A binder for this site on a MOSC domain-containing protein has to satisfy two kinds of chemistry at once. The target's strands expose hydrophobic side chains that invite close packing, while the surrounding loops and helices carry acids and arginines that need water or a polar partner. The starting minibinder, 64 residues long, lays two helices across this mixed surface.

Target sequence: MRVEHIYRYPIKGLTAEALEEVTLKPGECLPHDRRFALAQGDAPFDPAAPSWMQKRHFGCLMANARLALLHTAFDPRSGQLLIRPPEGEPLVGDTRSEAGRAEIAAFLTHFLGEEARGVPRFVEAPGHNFTDVAAKCVSIIGLASLHALEEAAGMRLDPLRFRANVYVSGSHPWAEFDLVGQEIQLGGARLRVFKRIVRCPATEVNPETAERDAKPPKVLREAFGHADLGVYAEVIEGGRLAVGDALEPLQGDMLH

Starting binder: DKSKLKEAYLELKFAYKELREEFSEFLYGKGGGNNPEARKKLIEAFEKFVELYREFRRLLEKLR

Structure prediction before any mutation:
Amino acid sequence: MRVEHIYRYPIKGLTAEALEEVTLKPGECLPHDRRFALAQGDAPFDPAAPSWMQKRHFGCLMANARLALLHTAFDPRSGQLLIRPPEGEPLVGDTRSEAGRAEIAAFLTHFLGEEARGVPRFVEAPGHNFTDVAAKCVSIIGLASLHALEEAAGMRLDPLRFRANVYVSGSHPWAEFDLVGQEIQLGGARLRVFKRIVRCPATEVNPETAERDAKPPKVLREAFGHADLGVYAEVIEGGRLAVGDALEPLQGDMLH
Amino acid sequence: DKSKLKEAYLELKFAYKELREEFSEFLYGKGGGNNPEARKKLIEAFEKFVELYREFRRLLEKLR
């Protein structure tokens, strides 16, 4: 299998950032992946003592489809965040200052409208990723598996509906499921694939229009008997990963 | 047409490079994040990048 795309998502529920290359570190997500989130005002998240929480506590595509209409660009060197709404002027926000984070929160809260609960906060915490699972991991989707889902759905499905870190080509549908419980070489890094990814209603959201124009979890269940697409992998040994690199199983029972 | 997709990708890469340069100028140039001219240029580069990104995505989906 070959790496076709690498993405990270600096803010939970917001714009994918395409990467040509990245350095993976043991036991970590991609650098800056889900680094920030908008915590709803009733969320018990404490940046001084971070713990993993379910997505309902944050702005997310499952609950807040309109977030897909925002375009964001984050510069980790300067800490500056740009947010382009569908109408009106872009925000230039400083993620490094309390005042800058308050401005970003106010902008997103106004955009959410009635979906905002209490006074939402734009949050980050050292070493914390606002991921859908508690484990620090990399998500991988085989494009052949996505194509099989598109055939069953009778429509094209933008890969970014599924918000994976790595998309690979060059195998049969569902080949990545056979990797669960095994180690893989992914470019210069070694990973352990540890579970399938169960898909949720966030995948119904069209990343271009924000409309819930598809039912991927339902189609998966009806056509294949599960609601899974892609796999999670933990980084065991770090290294450089780039577009065009190989994904190869390390010796295991799936290679019979 | 694959050549149109390749052209759109190259334009997008260039626009991203320009956007990154404007981030640096905004923060580390004259005024240190408080220069209205640098802020305006940063926003203009961002809008251009978003426009080209959407066109690239449109072409990619048509050719899939």

All structures here are computed, and each change in binding reflects how a structure prediction model rates the variant's interface, with nothing measured. Every design is compared with the parent sequence, the best one up to that point, and all swaps are in the binder.

## Design 1: two neighbors on helix 2

R39K and L42M replace an arginine lying against the target's Val92 and a leucine resting on its Leu82. Predicted affinity falls steeply, and the variant cannot be placed on the target with confidence. Both new side chains are flexible and unbranched, so they may fit this hydrophobic patch less snugly.

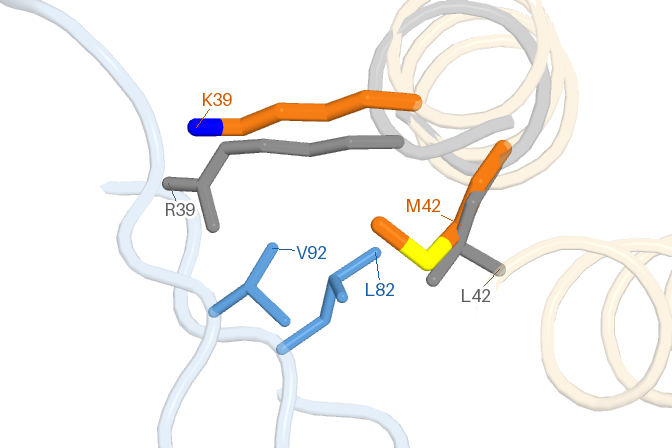
L42M and R39K beside target Leu82 and Val92, with old side chains gray, new ones orange and target residues blue. Only one of the repeated predictions is pictured each time, with dashes for its possible hydrogen bonds; the text counts only contacts that most of the models share.

## Design 2: the middle and end of helix 2

F46Y adds a hydroxyl to a ring that meets the target's Thr72, Ala73, Leu82, Ile83, Arg84 and Pro90. E61L removes a salt bridge to the target's Arg156. The pair is computed to be highly unfavorable, with no reliable bound structure. A crowded hydroxyl or the lost charge could be responsible.

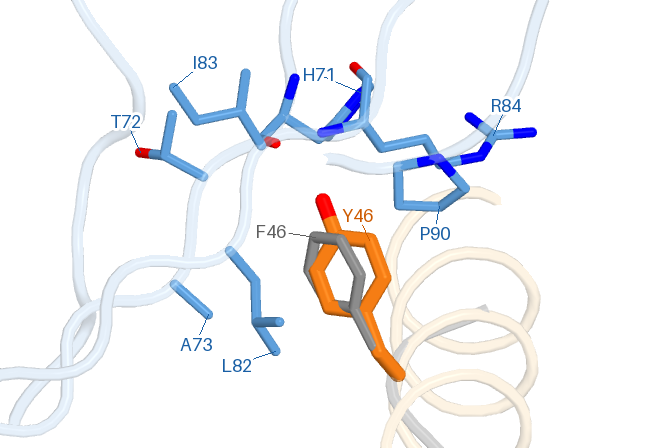
F46Y, overlaid on the parent's pose, near target Ala73, Leu82, Arg84 and Pro90.

## Design 3: two rings on helix 1

Y16L removes a hydrogen bond to the target's Glu17, and F23W enlarges a ring lying over its Ala73, Asp75, Gln80 and Leu82. This design scores far above the parent sequence and takes its place.

Trp23 keeps those neighbors and also reaches the target's Phe74 and Leu81, whereas Leu16 makes no lasting contact. The binder's Tyr53 gains a hydrogen bond to the backbone of target Ala16, though a few contacts elsewhere lapse. The indole's broader coverage is a plausible cause, but neither swap is tested alone.

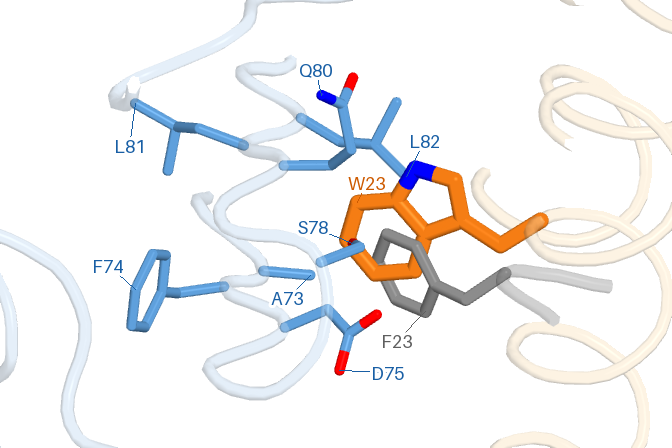
F23W among target Ala73, Phe74, Asp75, Gln80, Leu81 and Leu82.

## Design 4: a hydroxyl and a charge

Y9F takes away the hydroxyl that hydrogen-bonds to the target's Glu20, while R39I replaces the arginine against its Val92. Together they are expected to reduce affinity greatly. Phe9 still touches Glu20 but cannot bond to it, and Ile39 has no consistent partner. Isoleucine may simply be too short: a hydrophobic side chain must reach the patch to help.

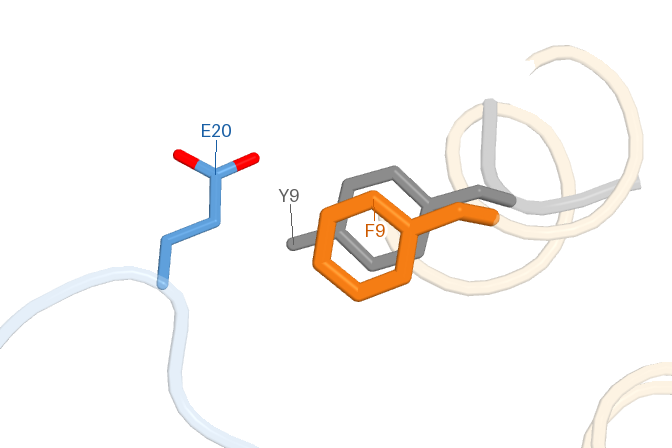
Y9F next to target Glu20.

## Design 5: positions 46 and 47

F46L shrinks the ring that spans the target's Ala73, Leu82 and Pro90, and E47D shortens the acid paired with its Arg84. The variant scores far below the parent sequence, and its placement is uncertain. Aspartate keeps the charge, whereas leucine gives up a broad flat face, making lost packing the likelier explanation.

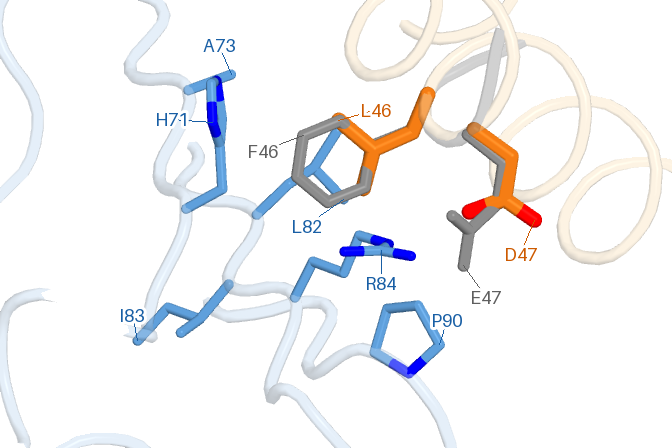
F46L and E47D, overlaid on the parent's pose, near target Leu82, Arg84 and Pro90.

## Design 6: two salt bridges

E47D again shortens the partner of the target's Arg84. R57L replaces an arginine that pairs with the target's Asp158, hydrogen-bonds to its Tyr7 and leans on its Leu160. The swaps are predicted to diminish binding severely, leaving no trustworthy model of the complex. Leucine could mimic the arginine's hydrocarbon stem but neither polar interaction.

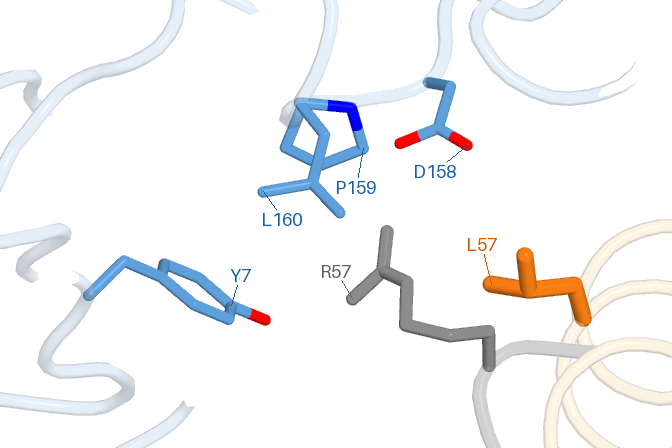
R57L near target Tyr7, Asp158 and Leu160.

## Design 7: positions 19 and 20

L19A trims a side chain resting on the target's Leu82, and R20Y replaces one that only grazes its Glu17. There is a large fall in predicted affinity, and no dependable pose emerges. Alanine may leave a gap over Leu82, or the rigid tyrosine may be hard to accommodate.

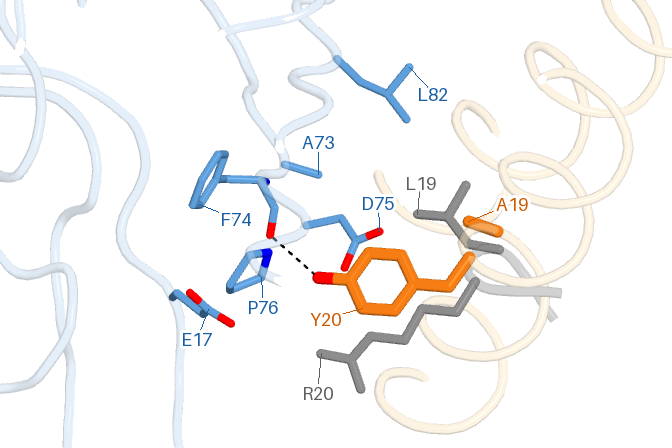
R20Y and L19A near target Glu17, Phe74, Asp75 and Leu82.

## Design 8: smaller hydrophobic side chains

I43V takes a carbon from the residue touching the target's Pro90 and Val92. F49I replaces a ring that just brushes its His71. The combination is computed to be strongly unfavorable. Val43 reaches only Pro90, and Ile49 has no stable contact. Thinner packing may contribute, but these modest losses do not fully explain so large a drop.

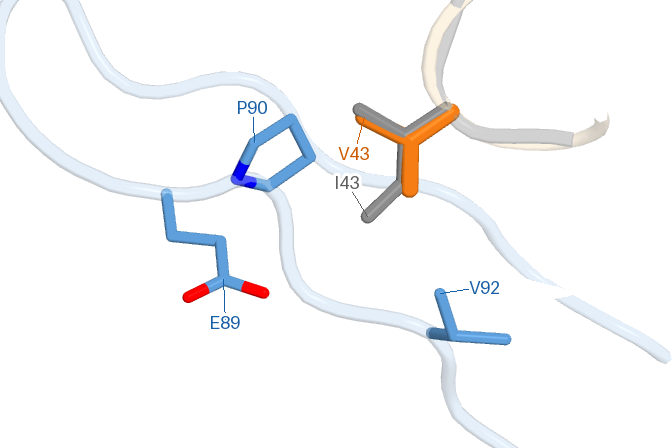
I43V beside target Pro90 and Val92.

## Design 9: positions 28 and 46

Y28G removes a side chain that skims the target's Ser78, and F46L again replaces the ring over its Ala73, Leu82 and Pro90. This design scores well below the parent sequence, with no convincing bound arrangement. The recurrence casts suspicion on losing Phe46, although glycine could also loosen helix 1.

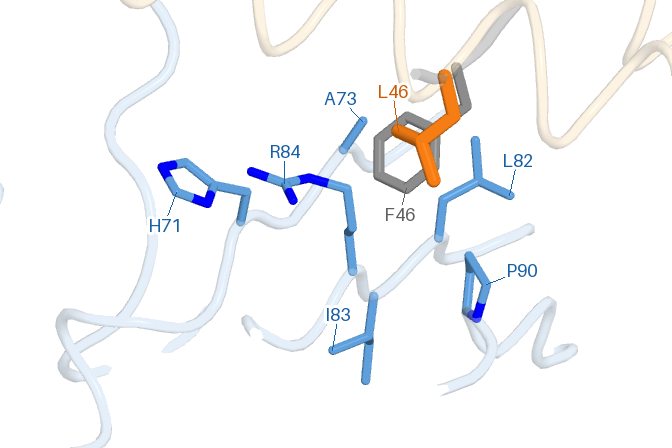
F46L near target Ala73, Leu82, Arg84 and Pro90.

## Design 10: positions 19 and 57

L19H puts a polar ring in place of the leucine on the target's Leu82, and R57L removes the arginine serving its Tyr7 and Asp158. Predicted affinity falls sharply, and the binder's position is unresolved. Each swap looks like a mismatch, with a polar group facing a leucine and a hydrocarbon facing an acid.

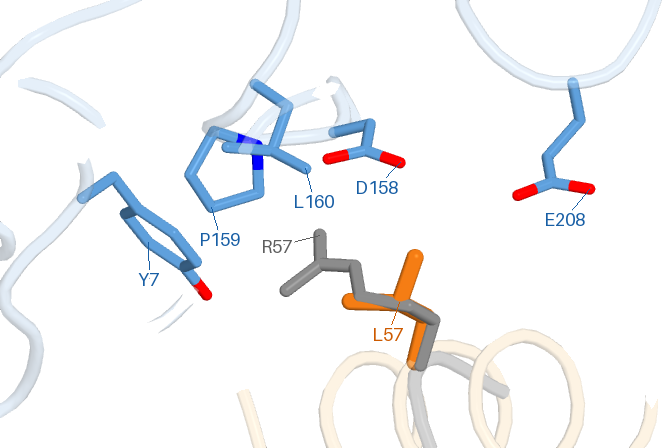
R57L, overlaid on the parent's pose, near target Tyr7, Asp158 and Leu160.

## Design 11: position 47 and the C-terminus

E47D, opposite the target's Arg84, now accompanies R64P. The binder's terminal arginine pairs with the target's Glu150, bonds to the backbone of its Leu157 and touches its Pro159, though it sits near the like-charged Arg156. These swaps are expected to reduce affinity heavily, and no credible pose results. Proline has little reach and no hydrogen-bond donor, so it probably surrenders those contacts without replacing them.

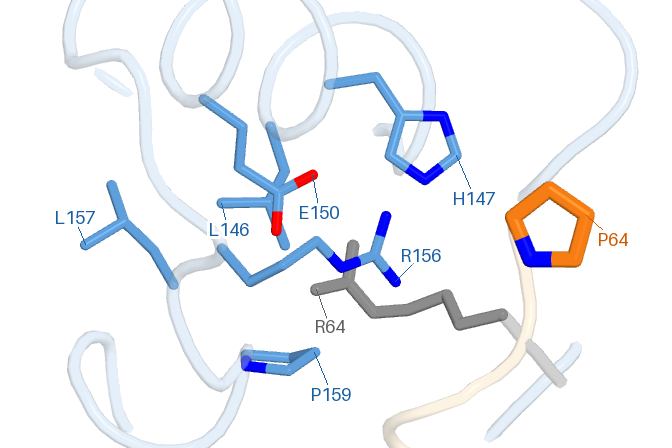
R64P, overlaid on the parent's pose, near target Glu150, Arg156, Leu157 and Pro159.

## Design 12: positions 57 and 60

R57I removes the partner of the target's Tyr7 and Asp158, while L60E makes an acid of the leucine against its His5. The change is computed to be very unfavorable, and the complex cannot be modelled reliably. Losing a positive charge and adding a negative one near Asp158 may leave the surfaces repelling each other.

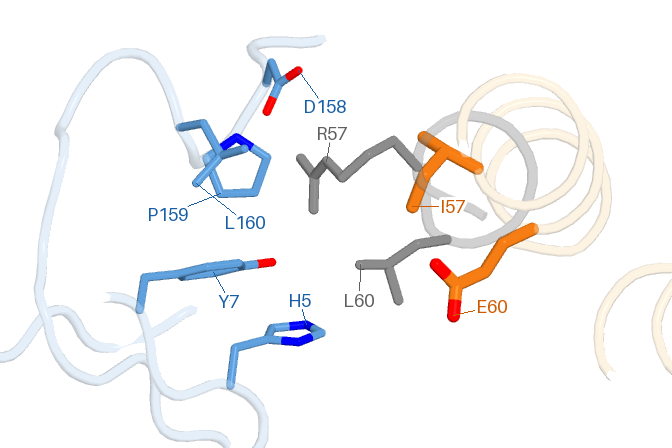
R57I and L60E near target His5, Tyr7, Asp158 and Leu160.

## Design 13: positions 19 and 47

L19F enlarges the residue on the target's Leu82, and E47A removes the salt bridge to its Arg84. Predicted affinity holds about level, so the parent sequence stays.

Phe19 touches the target's Ala73 as well as Leu82, and Ala47 still meets Arg84. The binder's Arg54 gains a salt bridge to target Glu208, while its Tyr9 and Lys13 lose their bonds to target Glu20. Gains and losses may cancel, but the acid at 47 appears dispensable here.

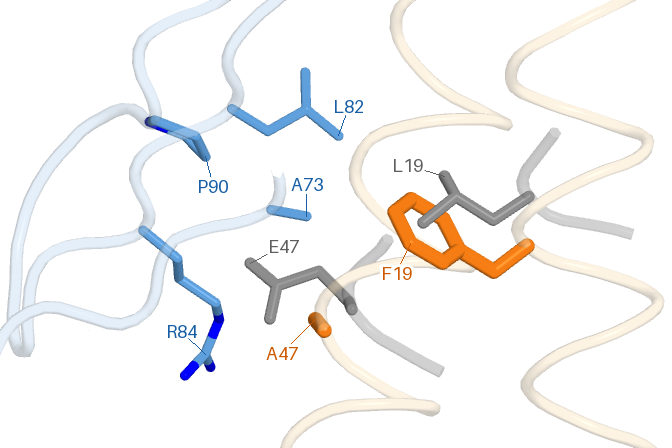
L19F and E47A near target Ala73, Leu82 and Arg84.

## Design 14: two tyrosines

L16Y restores the original tyrosine, and F56Y adds a hydroxyl on helix 2. Neither outgoing residue has a persistent target contact. The pair is predicted to boost binding, and this becomes the parent sequence.

Tyr16 lightly touches the target's Glu17 and Phe74, Tyr56 still lacks a firm partner, and the binder's Arg20 gains a salt bridge to target Asp75. These contacts explain the gain only in part. It does suggest that Leu16 was not what helped design 3.

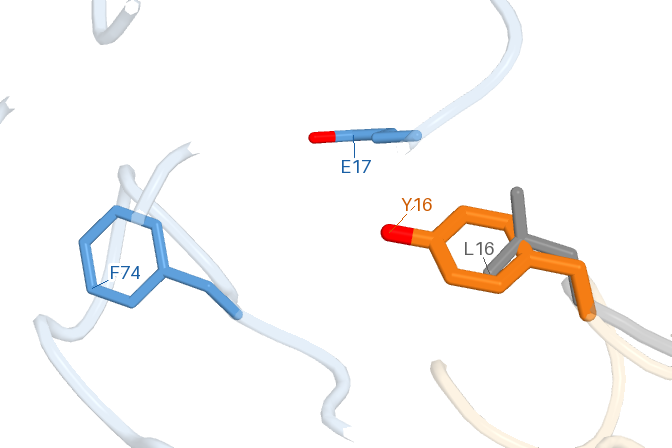
L16Y near target Glu17 and Phe74.

## Design 15: positions 23 and 27

W23I replaces the indole spread over the target's Ala73 to Asp75 and Gln80 to Leu82. L27D puts an acid in place of a leucine touching that Gln80. The design scores about even with the parent sequence and is not kept.

Ile23 retains only the target's Asp75, Gln80 and Leu82. Asp27 touches its Ser78, hydrogen-bonds to Gln80 and forms a salt bridge with Arg96. These polar bonds may make up for the lost packing.

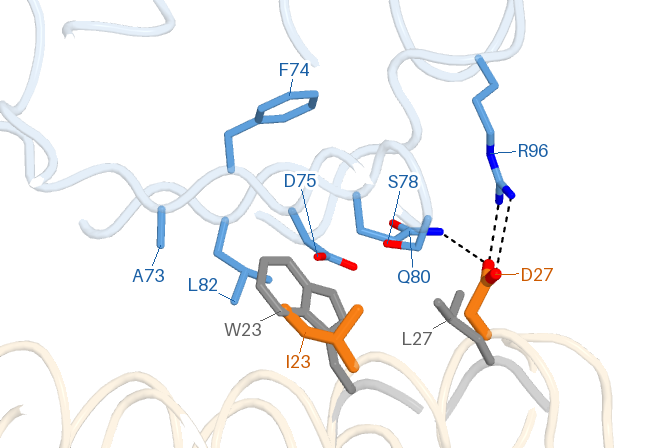
W23I and L27D near target Asp75, Gln80, Leu82 and Arg96.

## Design 16: two arginines

R57A removes the side chain engaging the target's Tyr7, Asp158 and Leu160, and R64Q neutralizes the partner of its Glu150. Predicted affinity falls a long way, with no well-defined pose. Both salt bridges become impossible, which probably leaves this end of the helix poorly anchored.

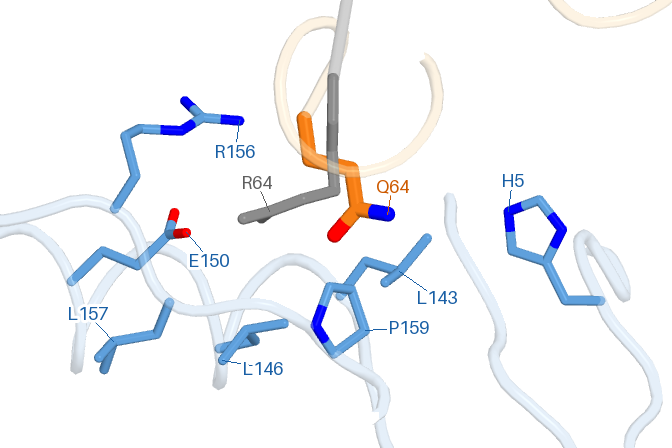
R64Q near target Glu150, Arg156, Leu157 and Pro159.

## Design 17: two leucines

Y53L replaces a ring that lies against the target's His71 and bonds to the backbone of its Ala16. R57L again removes the partner of its Tyr7 and Asp158. The result is computed to be deeply unfavorable, and the binding mode is uncertain. Neither leucine side chain can hydrogen-bond, so polar target groups are probably left unsatisfied.

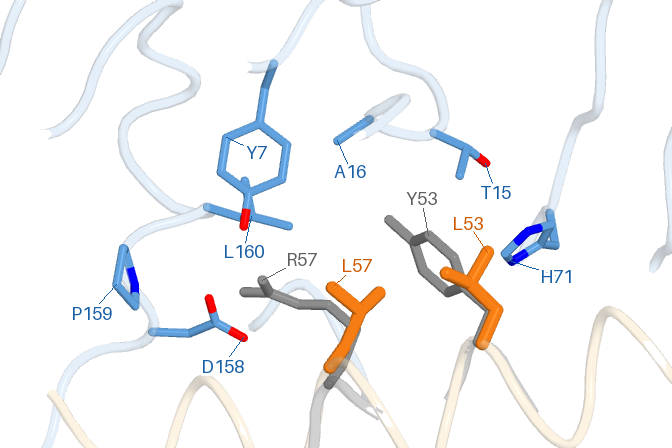
R57L and Y53L, overlaid on the parent's pose, near target Tyr7, Ala16, His71 and Asp158.

## Design 18: an acid and the terminal residue

E47D shortens the partner of the target's Arg84, and R64Y replaces the arginine contacting its Glu150, Leu157 and Pro159. These swaps are expected to enhance affinity, and both are carried forward.

Asp47 keeps the salt bridge. Tyr64 finds different target partners: it hydrogen-bonds to Glu4, nestles against Glu4, His5 and Leu143, and makes a backbone hydrogen bond with His147. It also removes a positive charge near the target's Arg156. The tyrosine is the likelier source of the gain, and the earlier losses with E47D probably owe more to its companion swaps.

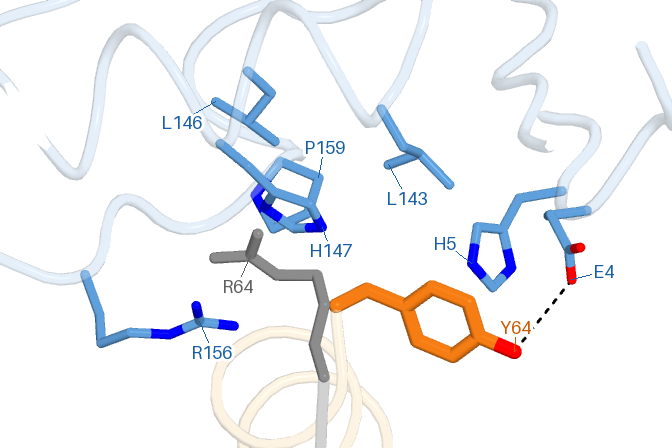
R64Y among target Glu4, His5, Leu143 and His147.

## What the predictions favor

Design 18 is the best overall. It carries F23W, E47D, F56Y and R64Y, has a confidently modelled interface and scores far above the starting binder.

Final binder: DKSKLKEAYLELKFAYKELREEWSEFLYGKGGGNNPEARKKLIEAFDKFVELYREYRRLLEKLY

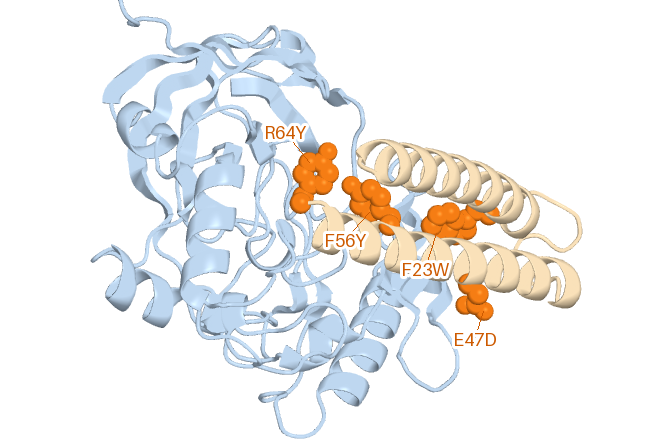
The final complex, with the target pale blue, the binder pale orange and side chains that differ from the start as orange spheres.

Because swaps come in pairs, the preferences at single positions are inferences. The predictions favor hydrophobic bulk around the target's Ala73 and Leu82, supplied by the binder's Trp23, Phe46, Leu42 and a leucine or phenylalanine at 19. Isoleucine at 23 is tolerated alongside Asp27, whereas every design that alters Phe46 fares badly.

At the other end, they favor the binder's Arg57, which in the final model pairs with the target's Asp158 and Glu208. Every design lacking it is predicted to bind far more weakly. Tyrosines suit the edges, combining packing with hydrogen bonds: the binder's Tyr9, Tyr16, Tyr56 and Tyr64 end up bonded to the target's Glu20, Phe74, Tyr7 and Glu4, respectively. Binder position 47 is more forgiving, accepting either acid or, alongside Phe19, alanine.

The changes to avoid, on these predictions, are small or polar residues at binder position 19, less reach at 39 and 43, an acid at 60, and aliphatic replacements for Tyr53 or Arg57.